# Reading the interface of a minibinder for a Fis family regulator

The target is a sigma-54-dependent Fis family transcriptional regulator from Pedobacter jamesrossensis, possibly a single domain of the full protein.

Target sequence: MNVFPISLPPLRNRKIDIPVLATYFLEKFAKKSNRNLTGFSKKAIGSMMAYNWPGNVRELEHLIERQVVMATGAIIKEIQIPNDANKITSKSVNMVKTISENERDHIFTVLELCNGKISGTNGAAKMLGVPATTLNSKIKKLGFAKKHVF

Its binding site spans two helical stretches and nearby loops. One stretch presents Ile16, Pro19, Val20, Thr23 and Glu27, and the other Lys42, Lys43, Ile45 and Met49. The loops supply Thr38, Gly39, Phe40 and Ser41, along with Ile75 and Lys77. The binder is a helical protein of 93 residues.

Starting binder: SLALLKQLFQAAPIQIEAYLRAMRQRRSAKKEDIEKAIKSFRELFTEWIEEADSPEEKRLFKKVFRRFLSRMAKEGFDPELIKKMMEIVDETQ

In silico complex, binder last:
Amino acid sequence: MNVFPISLPPLRNRKIDIPVLATYFLEKFAKKSNRNLTGFSKKAIGSMMAYNWPGNVRELEHLIERQVVMATGAIIKEIQIPNDANKITSKSVNMVKTISENERDHIFTVLELCNGKISGTNGAAKMLGVPATTLNSKIKKLGFAKKHVF
Amino acid sequence: SLALLKQLFQAAPIQIEAYLRAMRQRRSAKKEDIEKAIKSFRELFTEWIEEADSPEEKRLFKKVFRRFLSRMAKEGFDPELIKKMMEIVDETQ
């Protein structure tokens, strides 16, 4: 099977696809978990279509997977968008990360996307917009001061 | 806007269409499967009607669904199932 290296547009530029993808993921995860889920309410769909999906299709898939686990009825009536920087104003000021916590989480997220690769064209340093030496220093400091010290 | 509202309303038929196509792929015609489909449809449709902001939105949503169900009938989905779904659209306030 040949795969062309053509990327699809971001979900924010093809909002009509969001209900289709969400329904696909709902059915996939509901079947896997033996859940009787009927679908999404109008409010839930509206919330998903209004969000800009910075993590694109992968972010949508993970969100739907979590909603299936957390569902309490046959219809998912509300979607809680993950509490990230671009949605911070709508819900909870009391949960604001410190600048250091936000940097740490962002770096770990990008490293995860790159499977731990730091340098090179597909490496985390390029994605983060910093020199690889700078990222290595940050990782070393964060590894020493990270979650295991809390 | 009316265009955005129309896009949003299409999301309910999309969910039902996915269910109907999965039934067709399984070649499911058992009474239990049909009853489950009708129950799921009623739950989703009633939820969306209850969420409507005005009687005009309810009428528009019902119109969207009648067109959808007519298309499903033309595509050869079970006519008794489609008839039951149409009855639910008409009877829901």

Every structure here is computed, and every outcome comes from comparing predicted interfaces, with nothing measured. Each mutant is built on the best design so far, the incumbent, and compared with it. Changes are always made in the binder.

## 1. Ala18 to Asn, Leu44 to Ile, Glu51 to Ala

Ala18, in the binder's first helix, grazes target Thr23 and Glu27. In the second helix, Leu44 rests on target Gly39, while Glu51 lies against target Ser41 and Lys42 and hydrogen-bonds to the backbone of Lys42 and Lys43.

The mutant bearing these changes is predicted to underperform the incumbent by a wide margin, and it has no reliable placement on the target. Alanine cannot accept side-chain hydrogen bonds as glutamate does, which is a plausible cause, but the other changes may contribute. The starting design stays.

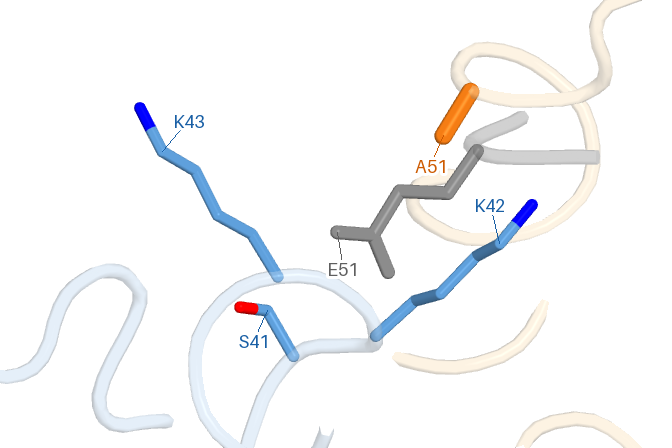
Glu51 to Ala beside target Ser41, Lys42 and Lys43, with the old side chain gray, the new one orange and target residues blue. Here and below, any dashes link polar atoms that lie close in one sampled model; some don't hold up in repeat predictions, and the text doesn't count them.

## 2. Glu57 to Asn

Glu57, in the binder's third helix, forms a salt bridge with target Lys42.

The model says this change greatly weakens the interface, leaving the binding position uncertain. Asparagine is polar but shorter and uncharged, so the loss probably reflects the missing negative charge near the lysine. The change is dropped.

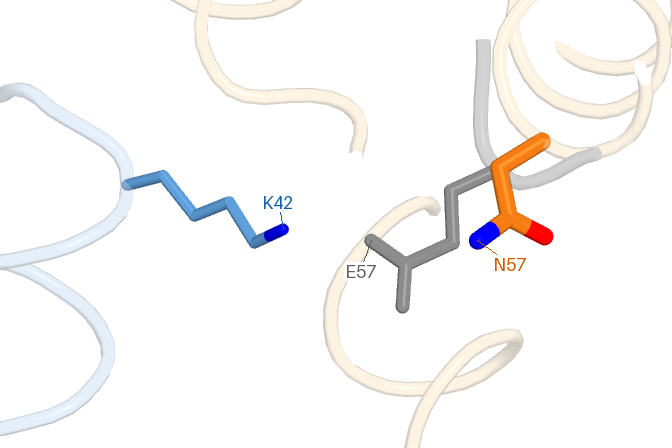
Glu57 to Asn, shown with target Lys42.

## 3. Gln15 to Ile, Leu44 to Ile, Trp48 to Met

Binder Gln15 touches target Thr23 and Phe40, and binder Leu44 covers target Gly39. Binder Trp48 lies across target Ser41, Lys42 and Ile45. Both Gln15 and Trp48 hydrogen-bond to the backbone of Phe40.

With these changes, predicted affinity falls sharply, and no trustworthy complex emerges. Neither isoleucine nor methionine can replace those hydrogen bonds, so the target's backbone may be left without polar partners. We cannot divide the blame, and none of the changes is kept.

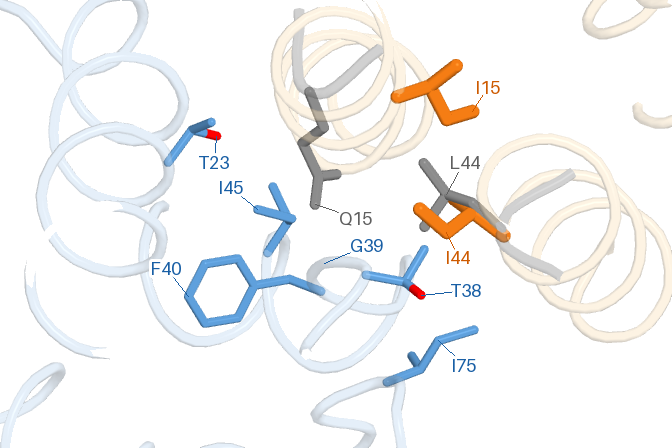
Gln15 to Ile and Leu44 to Ile, laid onto the incumbent's pose near target Thr23, Thr38, Gly39, Phe40, Ile45 and Ile75.

## 4. Leu8 to Phe, Trp48 to Leu, Glu51 to Leu

Leu8, in the binder's first helix, sits against target Lys42 and Ile45. Binder Trp48 and Glu51 hydrogen-bond to the target backbone at Phe40, Lys42 and Lys43.

These changes make the binder a far poorer partner in the prediction, with no dependable docking. The leucines offer hydrophobic surface where the target's backbone probably needs hydrogen bonds, and the larger phenylalanine could also crowd its neighbors. The incumbent stands.

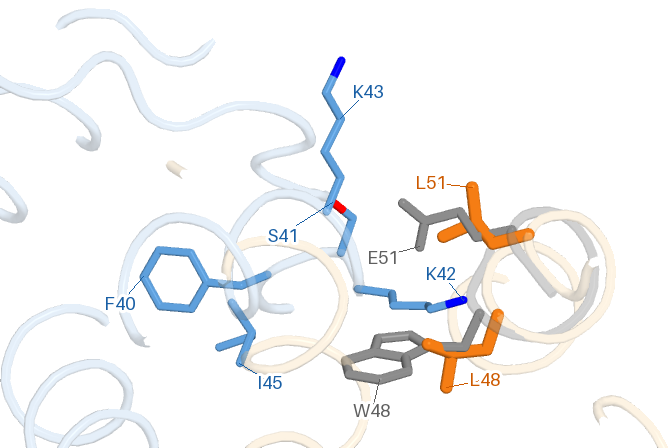
Glu51 to Leu and Trp48 to Leu, laid onto the incumbent's pose near target Phe40, Ser41, Lys42, Lys43 and Ile45.

## 5. Phe9 to Gly

Phe9, in the binder's first helix, leans on target Lys42.

If we introduce glycine, what we see is looser predicted binding. Gly9 makes no lasting contact and the binder shifts: its Ile14 now meets target Ile16, its Ala18 presses on target Thr23, and its Arg26 forms a salt bridge with target Glu27. These gains evidently do not compensate. The ring probably helps by covering the lysine's hydrocarbon stem, and glycine may also loosen the helix. Phe9 stays.

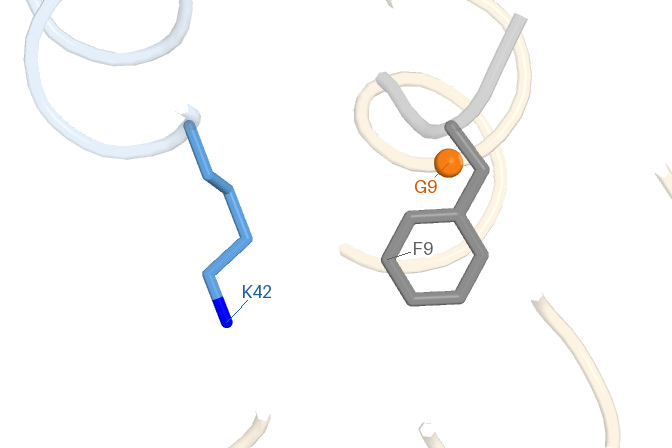
Phe9 to Gly, shown with target Lys42.

## 6. Glu57 to Lys

This change reverses the charge of the binder residue that pairs with target Lys42.

The mutant bearing Lys57 is predicted to fare far worse than the incumbent, and its position on the target is unresolved. Repulsion between the lysines is possible, but neutral asparagine also costs heavily, so losing the salt bridge may be explanation enough. The change is discarded.

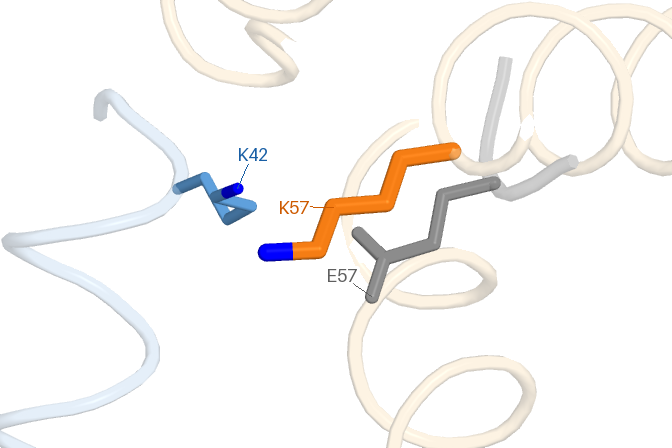
Glu57 to Lys, shown with target Lys42.

## 7. Glu57 to Tyr

Here an aromatic ring with a hydroxyl replaces the binder carboxylate facing target Lys42.

The model says tyrosine severely weakens the interface, and it gives no convincing complex. Aromatic rings can interact favorably with lysine, but here that seems no substitute for an opposite charge. Glu57 remains.

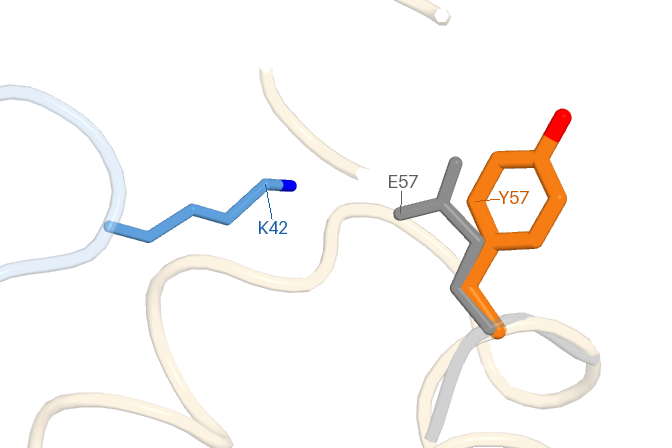
Glu57 to Tyr, laid onto the incumbent's pose beside target Lys42.

## 8. Tyr19 to Ile

Tyr19, in the binder's first helix, only brushes target Glu27.

With isoleucine here, predicted affinity rises. Ile19 lightly touches target Glu27 and now Thr38 as well. Such faint contacts do not explain the gain, though a smaller side chain may let the helix settle more comfortably. This mutant becomes the incumbent.

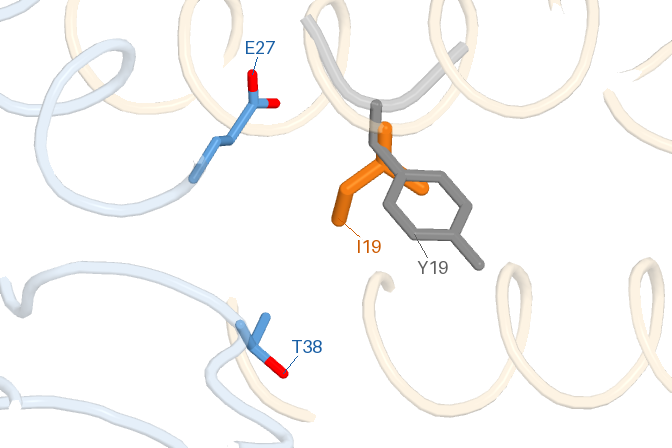
Tyr19 to Ile, shown with target Glu27 and Thr38.

## 9. Ile14 to Tyr, Glu43 to Phe, Trp48 to Thr

Binder Ile14 fits against target Pro19 and Val20, and binder Glu43 hydrogen-bonds to target Thr38. Binder Trp48 spans target Ser41, Lys42 and Ile45 while bonding to the Phe40 backbone.

Together the changes make modelled binding much worse, with no credible placement. Threonine is probably too small to fill the tryptophan's space, and tyrosine may be too bulky for the patch beneath Ile14, but no change is tested alone. All are dropped.

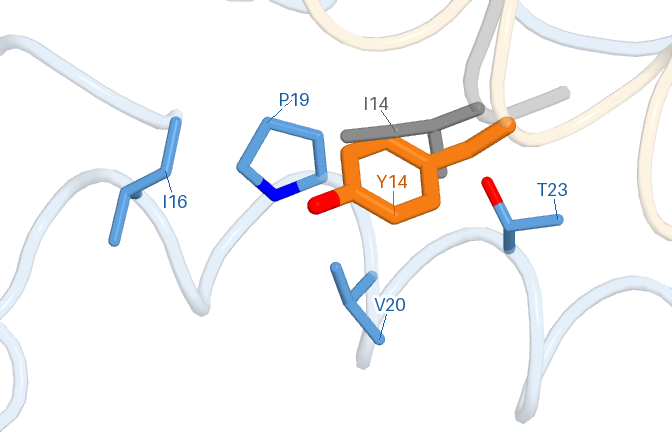
Ile14 to Tyr, laid onto the incumbent's pose near target Ile16, Pro19, Val20 and Thr23.

## 10. Gln15 to Glu, Ala52 to Glu, Asp53 to Gln

In the incumbent, Gln15 contacts target Gly39 and Phe40 and hydrogen-bonds to the Phe40 backbone. In the loop after the binder's second helix, Ala52 skims target Lys42 and Asp53 forms a salt bridge with it.

If we introduce these changes, we see much looser predicted binding and no well-defined complex. Glutamate resembles glutamine in shape but normally cannot donate a hydrogen bond, which may matter at position 15. Moving the loop's acid from 53 to 52 may also misplace its charge. The incumbent is unchanged.

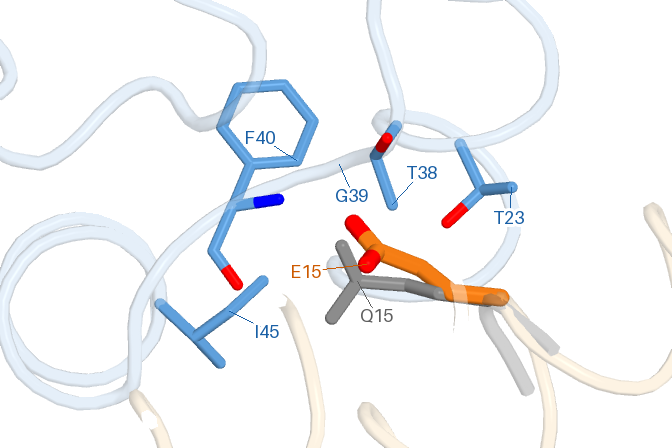
Gln15 to Glu, laid onto the incumbent's pose near target Thr23, Thr38, Gly39, Phe40 and Ile45.

## 11. Ile19 to Tyr, Glu43 to Leu, Glu47 to Phe

Binder Ile19 grazes target Glu27 and Thr38. In the second helix, Glu43 hydrogen-bonds to target Thr38, and Glu47 lies along target Ser41, Ile75 and Lys77, forming a salt bridge with that lysine.

The mutant bearing this set is predicted to underperform the incumbent. Tyr19 just reaches Glu27, Leu43 rests on Thr38 and Ile75, and Phe47 keeps the glutamate's neighbors without the salt bridge. Binder Phe9 also leaves target Lys42, and binder Glu51 loses a hydrogen bond to target Ser41. Trading polar bonds for packing may hurt, but restoring Tyr19 undoes an earlier gain and could itself account for the decline. The set is not kept.

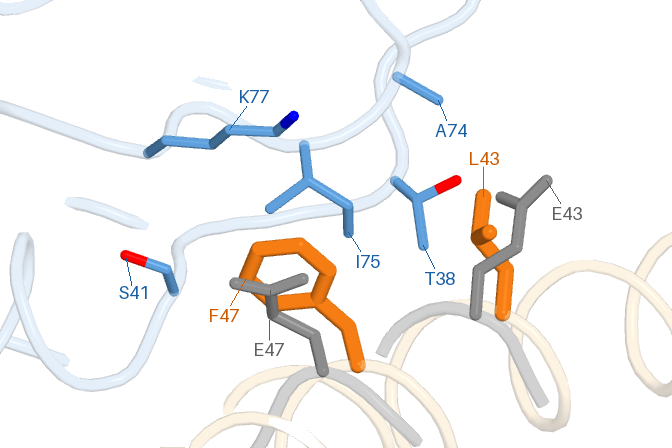
Glu47 to Phe and Glu43 to Leu, shown with target Thr38, Ser41, Ala74, Ile75 and Lys77.

## 12. Glu57 to Met

Methionine has roughly the reach of the binder glutamate that pairs with target Lys42, but no charge.

The model says it weakens the interface drastically, leaving the docking in doubt. Asparagine, lysine, tyrosine and methionine differ widely in shape and polarity, yet all lack a negative charge, which is the likeliest reason for their shared result. Glu57 is retained.

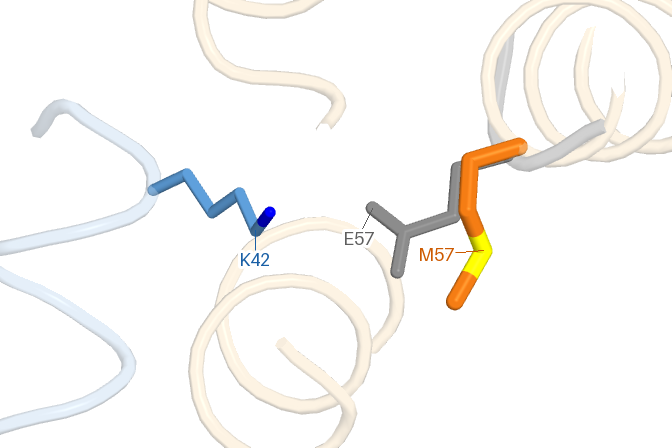
Glu57 to Met, laid onto the incumbent's pose beside target Lys42.

## 13. Gln7 to Leu, Gln25 to Arg, Glu43 to Asp

Gln7, early in the binder's first helix, touches target Met49, while Gln25, near that helix's other end, has no regular partner. Binder Glu43 hydrogen-bonds to target Thr38.

With these changes, predicted affinity goes up. Leu7 nestles against target Ile16 as well as Met49, and Arg25 comes just within reach of target Glu27. Asp43 gives up the hydrogen bond and only grazes target Ile75. Leucine's match to its hydrophobic neighbors is an appealing explanation, but the credit belongs to the set. All three changes enter the incumbent.

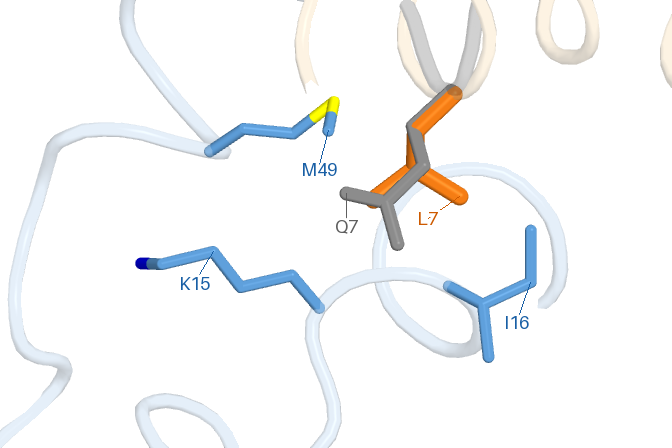
Gln7 to Leu, shown with target Lys15, Ile16 and Met49.

## 14. Ser28 to Thr, Ile34 to Tyr, Glu47 to Ser

Binder Ser28, in a loop, and Ile34, in the second helix, have no persistent target contacts. Binder Glu47 lies on target Ser41 and Ile75 and pairs with Lys77.

This combination makes expected binding far worse. Thr28 and Tyr34 still find no partner, and Ser47 loses Lys77 and scarcely reaches Ser41 and Ile75. Binder Glu51 also stops packing against Ser41. New contacts appear from binder Leu7, Ser40 and Asp43 to target Lys15, Thr38 and Ile75, respectively. Losing the glutamate's reach and charge is the visible suspect, although the other changes could disturb the binder's fold. The incumbent holds.

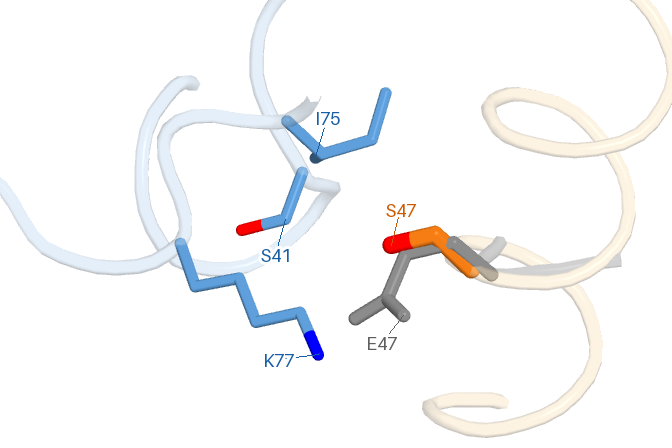
Glu47 to Ser, shown with target Ser41, Ile75 and Lys77.

## 15. Leu7 to Phe, Asp43 to Ile, Glu47 to Asp

Binder Leu7 contacts target Ile16 and Met49, and binder Asp43 brushes target Ile75. Binder Glu47 combines packing on target Ser41, Ile75 and Lys77 with its salt bridge.

If we introduce these changes, predicted binding becomes much looser. Phe7 adds a contact with target Lys15, and Ile43 settles onto Ile75. Asp47 keeps the salt bridge but loses the packing, and binder Glu51 loses both its hydrogen bond and its packing with Ser41. This suggests that length matters as well as charge at position 47, though the other changes may share responsibility. None is carried forward.

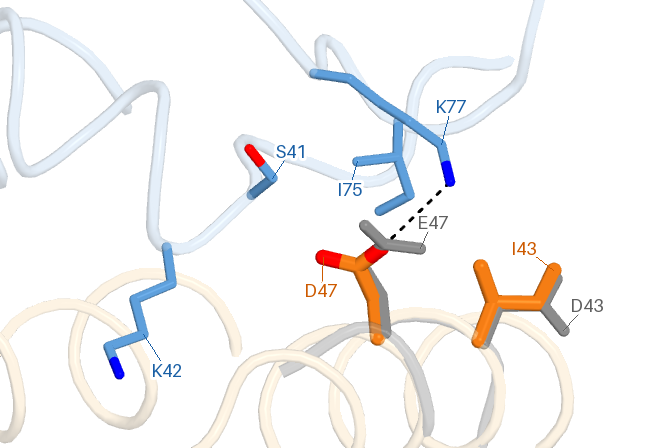
Glu47 to Asp and Asp43 to Ile, shown with target Ser41, Lys42, Ile75 and Lys77.

## 16. Arg26 to Leu

Arg26, at the end of the binder's first helix, makes no stable contact with the target.

The mutant bearing Leu26 is predicted to fall far short of the incumbent, with no reliable binding position. Contacts do not explain this. The arginine might support the binder's fold or provide a longer-range attraction, and it stays.

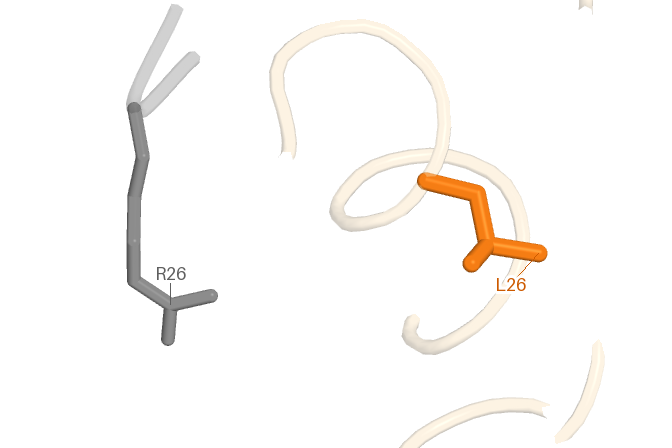
Arg26 to Leu, laid onto the incumbent's pose, with no target residue close enough to be drawn.

## The resulting design

The best design is mutant 13, which carries Gln7 to Leu, Tyr19 to Ile, Gln25 to Arg and Glu43 to Asp. Its interface is predicted with confidence and to be far better than the starting one.

Final binder: SLALLKLLFQAAPIQIEAILRAMRRRRSAKKEDIEKAIKSFRDLFTEWIEEADSPEEKRLFKKVFRRFLSRMAKEGFDPELIKKMMEIVDETQ

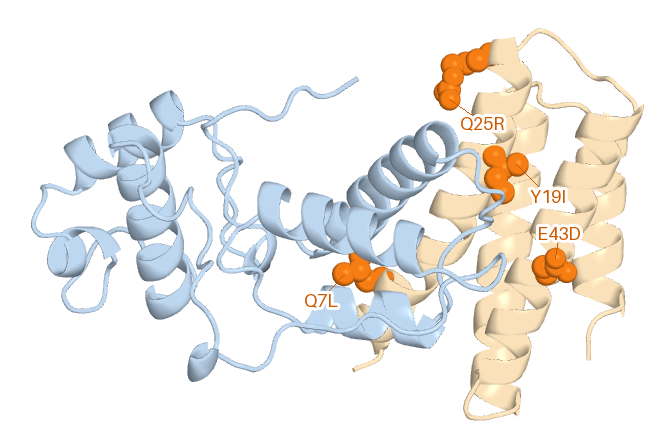
The whole final complex, with the target pale blue, the binder pale orange and the side chains that differ from the start as orange spheres.

## What the target wants from a binder

The predictions favor a binder that surrounds target Lys42 with both charge and packing. Single changes support a negative charge at binder position 57 and a large side chain such as phenylalanine at 9. Binder Asp53 also pairs with this lysine.

They also favor hydrogen-bonding partners for the target backbone at Phe40, Lys42 and Lys43, supplied by binder Gln15, Trp48 and Glu51, and a full-length glutamate at 47 that lies over target Ser41 and Ile75 to reach Lys77. The evidence for these residues, and for Asp53, comes only from combined changes.

In the preferred model, binder Leu7, Leu8, Ala11 and Ile14 cover the hydrophobic surface of target Ile16, Pro19, Val20, Ile45 and Met49. Isoleucine is favored over tyrosine at binder position 19, and the hydrogen bond from position 43 appears dispensable.

The predictions argue against removing the acids that face the target's lysines, shortening Glu47, or exchanging the backbone's hydrogen-bonding partners for hydrophobic side chains. They also caution against assuming that a residue without target contacts, such as binder Arg26, is free to change.